# Side-chain preferences of a nanobody designed against CheW

The target was the chemotaxis protein CheW from Lentibacillus, a member of the adaptor family that couples bacterial chemoreceptors to the kinase CheA. The site lay mainly on β-strands, with adjoining loops and helical segments, and mixed aliphatic side chains with polar and charged ones.

Target sequence: MDEMIKVIVCQLDNQTYGVDVQHVLSIEEMTSLTPVPKASEFIKGILYLRGDMIPVIDLKERLEIRGQKNASTQRIVIVMLDDVQAGFIVDAATDVIDIETSTIEEAPELLGSIDKTFIQGVAKRENDILILLDLVKVLNFEETNEVKQLEEDLSEAQETN

Starting nanobody sequence: QVQLVESGGGSAQPGGSLRLSCAVSGSISSILLMGWFRQAPGKQRELVARILEDPDIINYADSVKGRFTISRDNGWNTVYLQSNSLKPEDSAVYYCNVFSFDSPEGKFLAYWGQGTQVTVSS

Here is the predicted structure of the unmutated complex.
């Protein structure tokens, strides 16, 4: 019997993508973020959530997807990167579906404009293809360490003020 | 409507055990994950254990593997955390969490309990 995964259906510029539920901690409504001076451009700010300080990344910017932002439907997908939390802005998060792992194939090199390294795989559906993003791999090792360091620096600054 | 109520916290000696329970009251449409998080003073909330609905896939934080066991009842009305071989660094407020999807509304929801204190003497 093939194993199934549960996938959150997200939108980035009117294109549909999937994210494996098991890496997701929560999905929050978009809100104002606290700006971070001198952070890398992909870090849009800090979300304060239930006592945590969570760096938030614009997923469209990180994946180099051009398009209009739709603030009314935007969500922040909170994931665990090793031992820290990070948020990813998506244009919408609308559904959960089951995908049989045996139907997931490697992404072809020329699938849209998205770098293959950010893709877990491609699931073939009835009349379309669902691109499965690997949010754990969206940040490379150095960028992940930057997120971890930012969290430490903010905690120290909060203590001294 | 929906309430999560933790119980079973308290004080323990090093090497002791506690069994935490989380009772879910109300109706939740489609539970994706249930789990336990904890937060020690001055630290951020961290995942302790999660269980996915169907199939039951369980994830533990490295710091508790082999010592803690998450389980649930068949109806998803209660989730448990059996905490064995307790250490002083396990001292924290433990929170129950439910992550769900409300299909009619197309909406993801997270529910949290009020927390239960676990204190392990040093």
């Amino acid at each position: 019997m093939d194993e199934m995964i549960k996938v959150i259906v997200c939108q980035l510029d009117n294109q549909t993508y999937g994210v494996d539920v098991q890496h997701v901690l929560s999905i929050e409504e978009m809100t104002s973020l606290t700006p971070v001076p001198k952070a890398s451009e992909f870090i849009k700010g800090i979300l304060y959530l239930r006592g945590d300080m969570i760096p938030v990344i614009d997923l469209k910017e990180r994946l180099e997807i051009r398009g209009q932002k739709n603030a009314s439907t935007q969500r922040i997908v909170i994931v665990m990167l090793d031992d820290v939390q990070a948020g990813f802005i998506v244009d919408a998060a609308t559904d959960v579906i089951d995908i049989e792992t045996s139907t997931i194939e490697e992404a072809p090199e020329l699938l849209g404009s998205i770098d293959k390294t950010f893709i877990q795989g491609v699931a073939k559906r009835e009349n379309d293809i669902l691109i499965l993003l690997d949010l754990v791999k969206v940040l490379n090792f150095e960028e992940t360490n930057e997120v971890k360091q930012l969290e430490e620096d903010l905690s120290e600054a909060q203590e001294t003020n | 409507q929906v309430q999560l109520v933790e119980s079973g916290g308290g004080s323990a000696q090093p090497g002791g055990s506690l069994r935490l329970s989380c009772a879910v009251s109300g109706s939740i449409s489609s539970i994706l994950l249930m789990g336990w998080f904890r937060q020690a003073p001055g630290k951020q909330r961290e995942l302790v254990a999660r269980i996915l609905e169907d199939p039951d896939i369980i994830n533990y934080a490295d710091s508790v593997k082999g010592r803690f066991t998450i389980s649930r009842d068949n109806g998803w009305n209660t989730v448990y955390l059996q905490s064995n071989s307790l250490k002083p660094e396990d001292s924290a407020v433990y929170y129950c969490n439910v992550f769900s999807f409300d299909s009619p509304e197309g909406k993801f929801l997270a529910y949290w309990g009020q927390g239960t204190q676990v204190t392990v003497s040093s």

Each structure and outcome reflects a computed view of the interface, not a laboratory result. Residues are numbered sequentially along each chain, without an antibody numbering scheme.

In the starting model, the binder's CDR3 residues Phe99, Phe101 and Phe108 lay across target Ile8, Val24, Ser26, Ile27 and the strand from Ala93 to Val96. CDR1 reached target Val21 and Val96, while CDR2 met target Gln22 and Val24. Framework residues added contacts with target Leu25, Arg50, Asp52, Met53 and Glu151.

## 1. p.Phe108Met + p.Ala110Gln

The predicted binding outlook for p.Phe108Met + p.Ala110Gln was strongly negative relative to the starting design. In CDR3, Phe108 had rested on a hydrophobic patch formed by target Ile8, Ile27, Ala93 and Val96, while Ala110 had only grazed target Ser26. The variant could not be placed reliably on the target. Flexible methionine may have substituted poorly for a flat ring, although the effects of the two swaps could not be separated. Neither was kept.

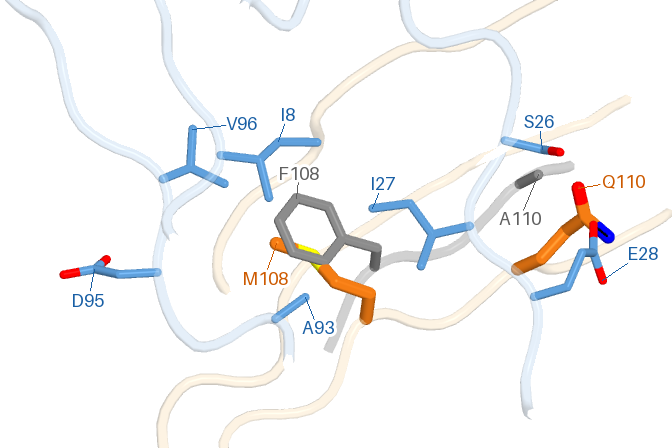
The p.Phe108Met + p.Ala110Gln swaps near target Ile8, Ser26, Ile27 and Val96, with old side chains gray, new ones orange and target residues blue. Each close-up shows one of several predicted models, with close polar atoms joined by dashes; only those that persist from model to model count as bonds in the text.

## 2. p.Phe108Thr

The binder bearing p.Phe108Thr was predicted to engage the target far less tightly than the starting design. No dependable binding arrangement emerged, and the swap was discarded. Threonine is short, branched and partly polar, so it probably could not cover the target surface from Ile8 and Ile27 to Val96 as the ring had.

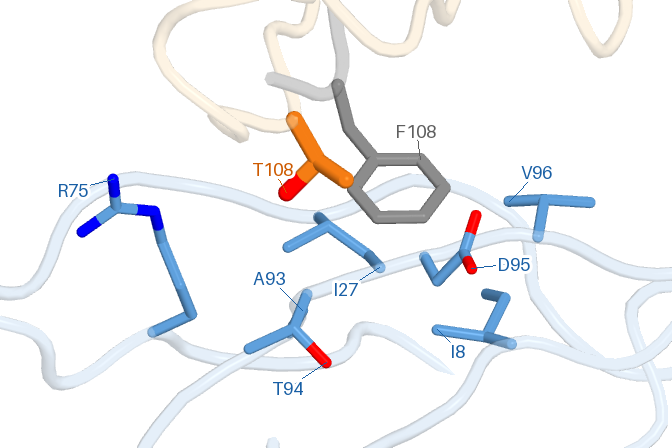
The p.Phe108Thr swap beside target Ile8, Ile27, Ala93 and Val96.

## 3. p.Phe101Ser + p.Phe108Ser

The p.Phe101Ser + p.Phe108Ser variant's modelled grip on the target was far looser than before. Binder Phe101 had lain along target Thr94, Asp95 and Val96, next to the patch under Phe108. Two small, polar serines presumably left CDR3 with much less nonpolar surface to bury, though their contacts remained uncertain. Both were dropped.

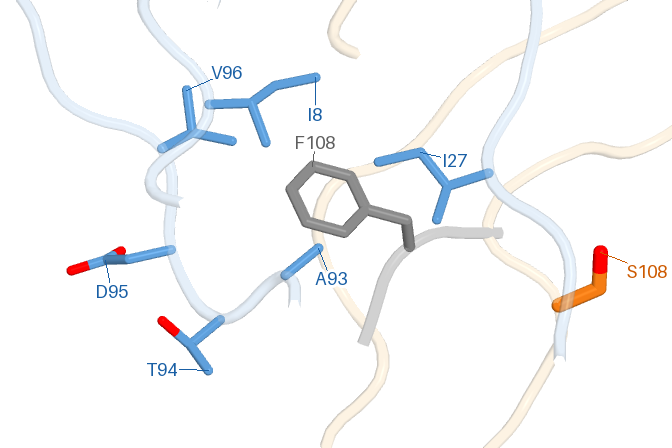
The p.Phe108Ser swap near target Ile8, Ile27, Ala93 and Val96, with the variant laid onto the earlier design's pose.

## 4. p.Asn59Phe

The p.Asn59Phe variant's affinity was estimated to be close to that of the starting design. Asn59 in CDR2 had only brushed target Gln22, and phenylalanine found no consistent partner. Binder Leu52 also lost its contact with Gln22, at no evident cost. An added ring apparently offered little without a surface to cover, and it was not retained.

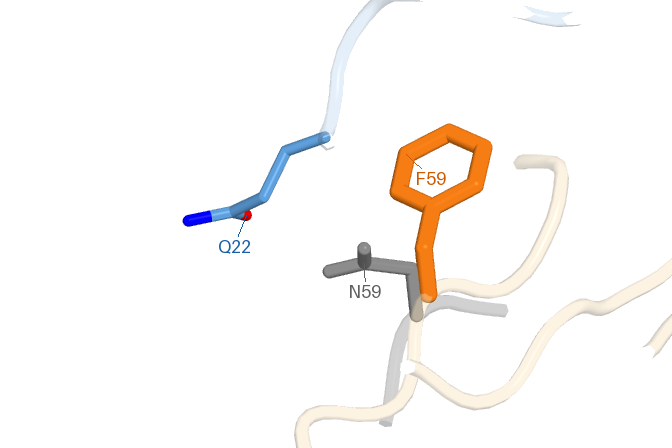
The p.Asn59Phe swap beside target Gln22.

## 5. p.Leu32Tyr

In the p.Leu32Tyr variant, the binder's predicted hold on the target was much weaker. Leu32 in CDR1 had sat against target Val96, pairing two aliphatic side chains, whereas the tyrosine variant had no well-defined placement. The larger ring and its hydroxyl may have fitted this space poorly. Leucine stayed.

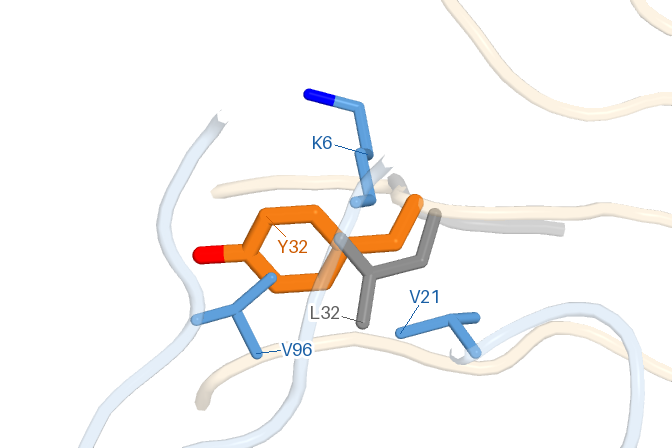
The p.Leu32Tyr swap with target Lys6, Val21 and Val96.

## 6. p.Phe108Ala

In the prediction, p.Phe108Ala seemed to diminish affinity sharply. The ring that had covered target Ile8, Ile27, Ala93 and Val96 was reduced to a methyl group, and the bound orientation became uncertain. Because alanine added no polar group, this result and the threonine result together pointed to the missing ring as the problem. The swap was rejected.

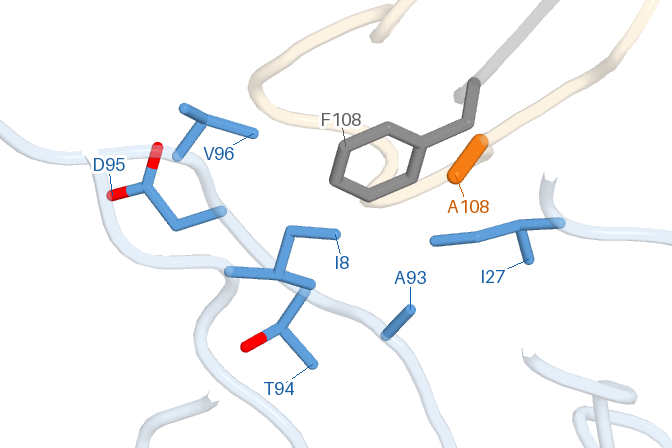
The p.Phe108Ala swap facing target Ile8, Ile27, Ala93 and Val96.

## 7. p.Phe101Asp + p.Ala110Val

For p.Phe101Asp + p.Ala110Val, the computed binding outlook was strongly negative. Aspartate replaced a ring that had lain against target Asp95 and its neighbours, possibly adding charge repulsion to a loss of packing. Valine added bulk near target Ser26. With no trustworthy structure and neither swap tested alone, the cause remained open, and the starting design stood.

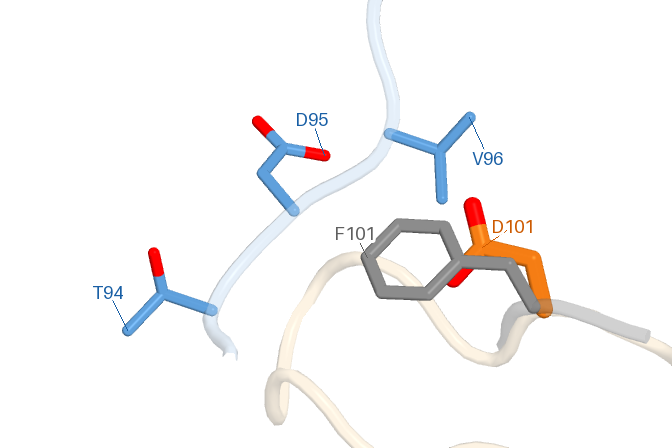
The p.Phe101Asp swap alongside target Thr94, Asp95 and Val96.

## 8. p.Arg50Glu + p.Phe108Gln

The binder bearing p.Arg50Glu + p.Phe108Gln was expected to engage the target far less tightly than the best design so far. The binder's Arg50, in CDR2, had formed a hydrogen bond with the backbone of target Val24, and glutamate cannot replace arginine as a donor. The new contacts were unresolved. Since removing the Phe108 ring had been enough to cause large losses, the share due to the charge reversal was unknown. Neither swap was carried forward.

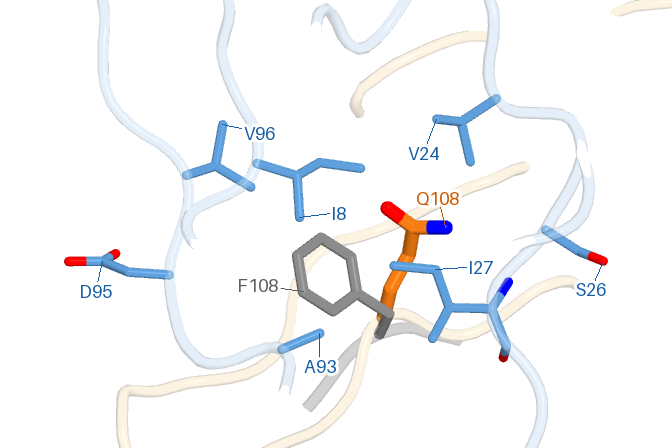
The p.Phe108Gln swap near target Ile8, Ile27, Ala93 and Val96, with the variant superimposed on the earlier design's pose.

## 9. p.Leu52Trp

The p.Leu52Trp variant's predicted grip was far looser than that of the starting design. Leu52 in CDR2 had leaned on target Gln22, and no convincing complex formed with tryptophan. Design 4 had lost that contact without evident harm, so crowding by the bulky indole seemed the likelier explanation. The swap was set aside.

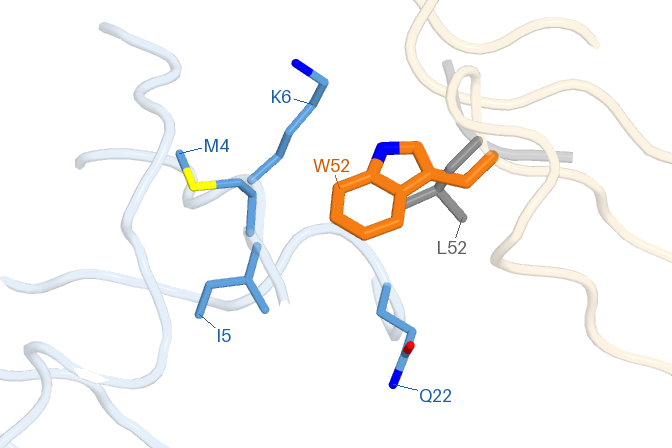
The p.Leu52Trp swap with target Met4, Ile5, Lys6 and Gln22.

## 10. p.Leu32Ala

The p.Leu32Ala variant's affinity was estimated to be far lower than that of the best design so far. Its placement was uncertain, but alanine was probably too short to reach target Val96 as leucine had. With both a larger and a smaller residue disfavored, this position appeared to require a close match in size and shape. Leucine was again retained.

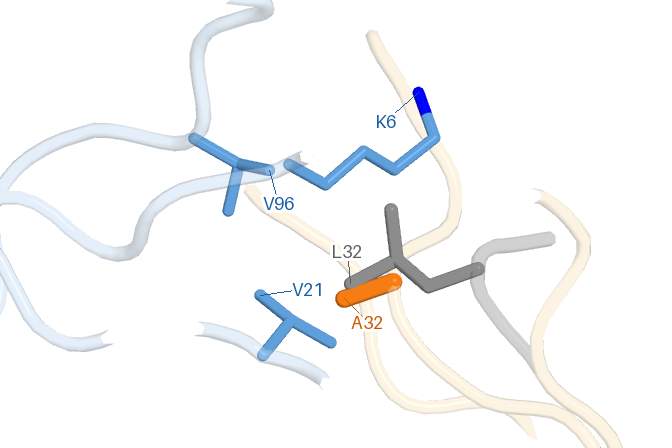
The p.Leu32Ala swap near target Lys6, Val21 and Val96.

## 11. p.Arg50Ser + p.Phe101Tyr

In the p.Arg50Ser + p.Phe101Tyr variant, the binder's modelled hold was weaker, though the drop was less severe than the earlier ones. Serine probably could not reach the backbone of target Val24, while tyrosine kept a ring at the position that had faced target Thr94 to Val96. That ring may have limited the damage, but no reliable structure supported the idea. Both swaps were discarded.

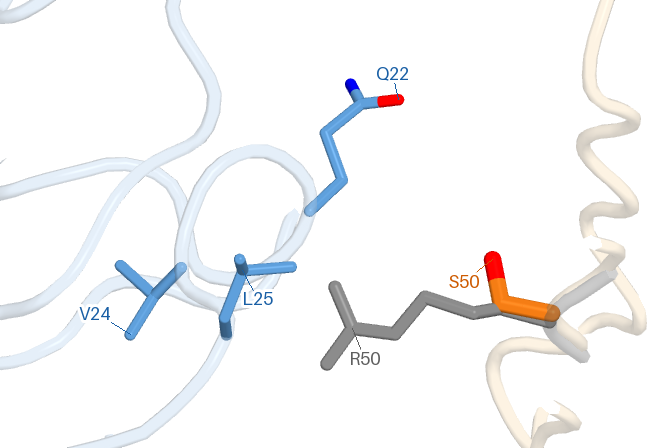
The p.Arg50Ser swap near target Gln22, Val24 and Leu25, with the variant laid onto the earlier design's pose.

## 12. p.Ile57Lys

In the prediction, p.Ile57Lys seemed to enhance affinity over the starting design. Ile57 in CDR2 had made no lasting contact, whereas lysine formed a salt bridge with target Glu3. Its long, positively charged side chain apparently gained an acidic partner without sacrificing existing packing. This became the best design so far.

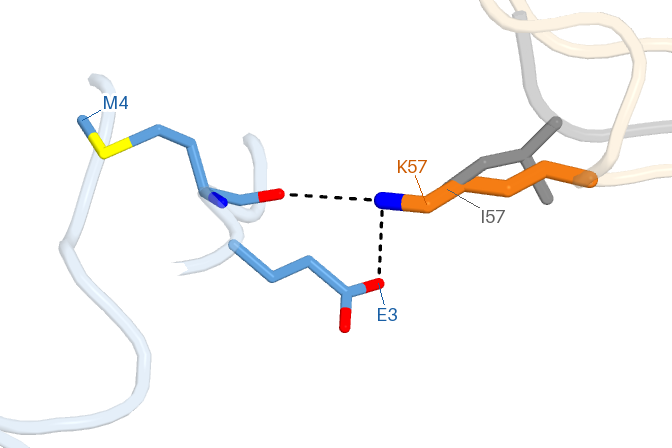
The p.Ile57Lys swap beside target Glu3 and Met4.

## 13. p.Asp54Ile

The predicted binding outlook for p.Asp54Ile, added to the Lys57 design, was positive. Asp54 in CDR2 had lacked a stable partner, but isoleucine settled against target Met4, Ile5 and Lys6. This strand offers nonpolar surface, including the hydrocarbon stem of lysine, that plausibly suited isoleucine better than aspartate.

Nearby, binder Leu32 gained contact with target Lys6, and binder Pro55 with target Glu3 and Ile5. The improvement came even though the Lys57 salt bridge disappeared, as did the packing of binder Leu33 against target Val21. Ile54 was carried forward with Lys57.

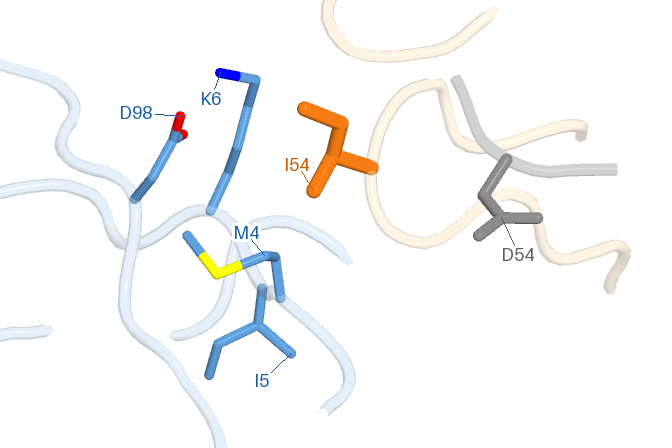
The p.Asp54Ile swap with target Met4, Ile5, Lys6 and Asp98, with the old binder laid onto the new pose.

## 14. p.Leu33Ala + p.Lys107Glu

The binder bearing p.Leu33Ala + p.Lys107Glu was predicted to engage the target more tightly than the best design so far. Leu33 in CDR1 had by then only skimmed target Val21 and Val24. Alanine made no persistent contact, nor did either residue at CDR3 position 107.

Elsewhere, binder Phe99 gained packing against target Leu25, while binder Lys57 lost a hydrogen bond to target Gln22 and binder Phe108 lost contact with target Thr94. These shifts did not clearly explain the gain, and neither swap could be credited alone. Both were kept.

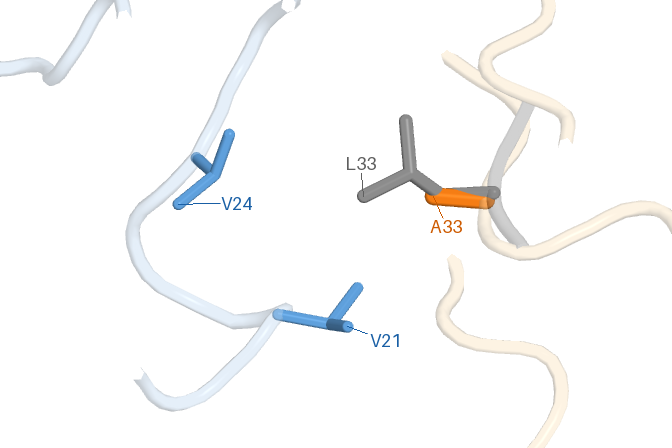
The p.Leu33Ala swap near target Val21 and Val24.

## 15. p.Glu53Asp

The p.Glu53Asp variant's computed grip was about as tight as before. Glu53 in CDR2 had made only a glancing contact with target Lys6. Aspartate lay against that residue and formed a backbone hydrogen bond to it, but binder Pro55 lost its contact with target Ile5. The changes may have offset each other, and the swap was not adopted.

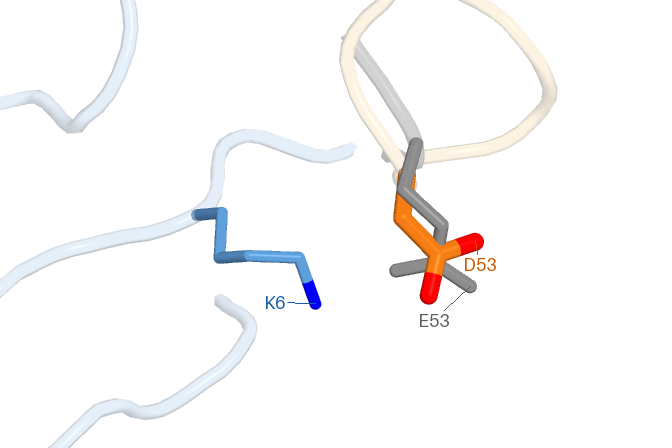
The p.Glu53Asp swap beside target Lys6.

## The resulting nanobody

Design 14 was the best overall, carrying p.Leu33Ala + p.Asp54Ile + p.Ile57Lys + p.Lys107Glu. It was predicted to bind far better than the starting nanobody, and its interface was modelled with confidence.

Final sequence: QVQLVESGGGSAQPGGSLRLSCAVSGSISSILAMGWFRQAPGKQRELVARILEIPDKINYADSVKGRFTISRDNGWNTVYLQSNSLKPEDSAVYYCNVFSFDSPEGEFLAYWGQGTQVTVSS

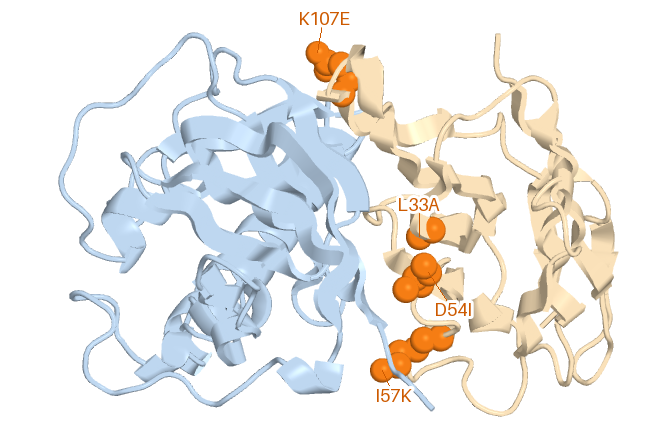
The whole final complex, with the target pale blue, the binder pale orange and side chains that differ from the start as orange spheres.

## What this site asks of a binder

The predictions favored an aromatic CDR3 over the target's hydrophobic strands. The evidence was clearest for binder Phe108, on target Ile8, Ile27, Ala93 and Val96. Binder Phe99 and Phe101 extended that surface, although the former was never varied and the latter never alone. Leucine was preferred at binder positions 32 and 52. The backbone hydrogen bonding by binder Arg50 persisted, as did contacts from framework Phe37, Gln44, Arg45 and Trp112, but their separate contributions were untested.

Predicted gains came from positions that had made little or no contact. The models favored a branched hydrophobic residue at binder position 54, against target Met4 to Lys6, and lysine at 57, although its salt bridge did not last. Binder Ala33 and Glu107 were supported only as a pair. The predictions argued against removing the ring at binder position 108, markedly shrinking or enlarging Leu32, and placing a bulky aromatic residue at position 52.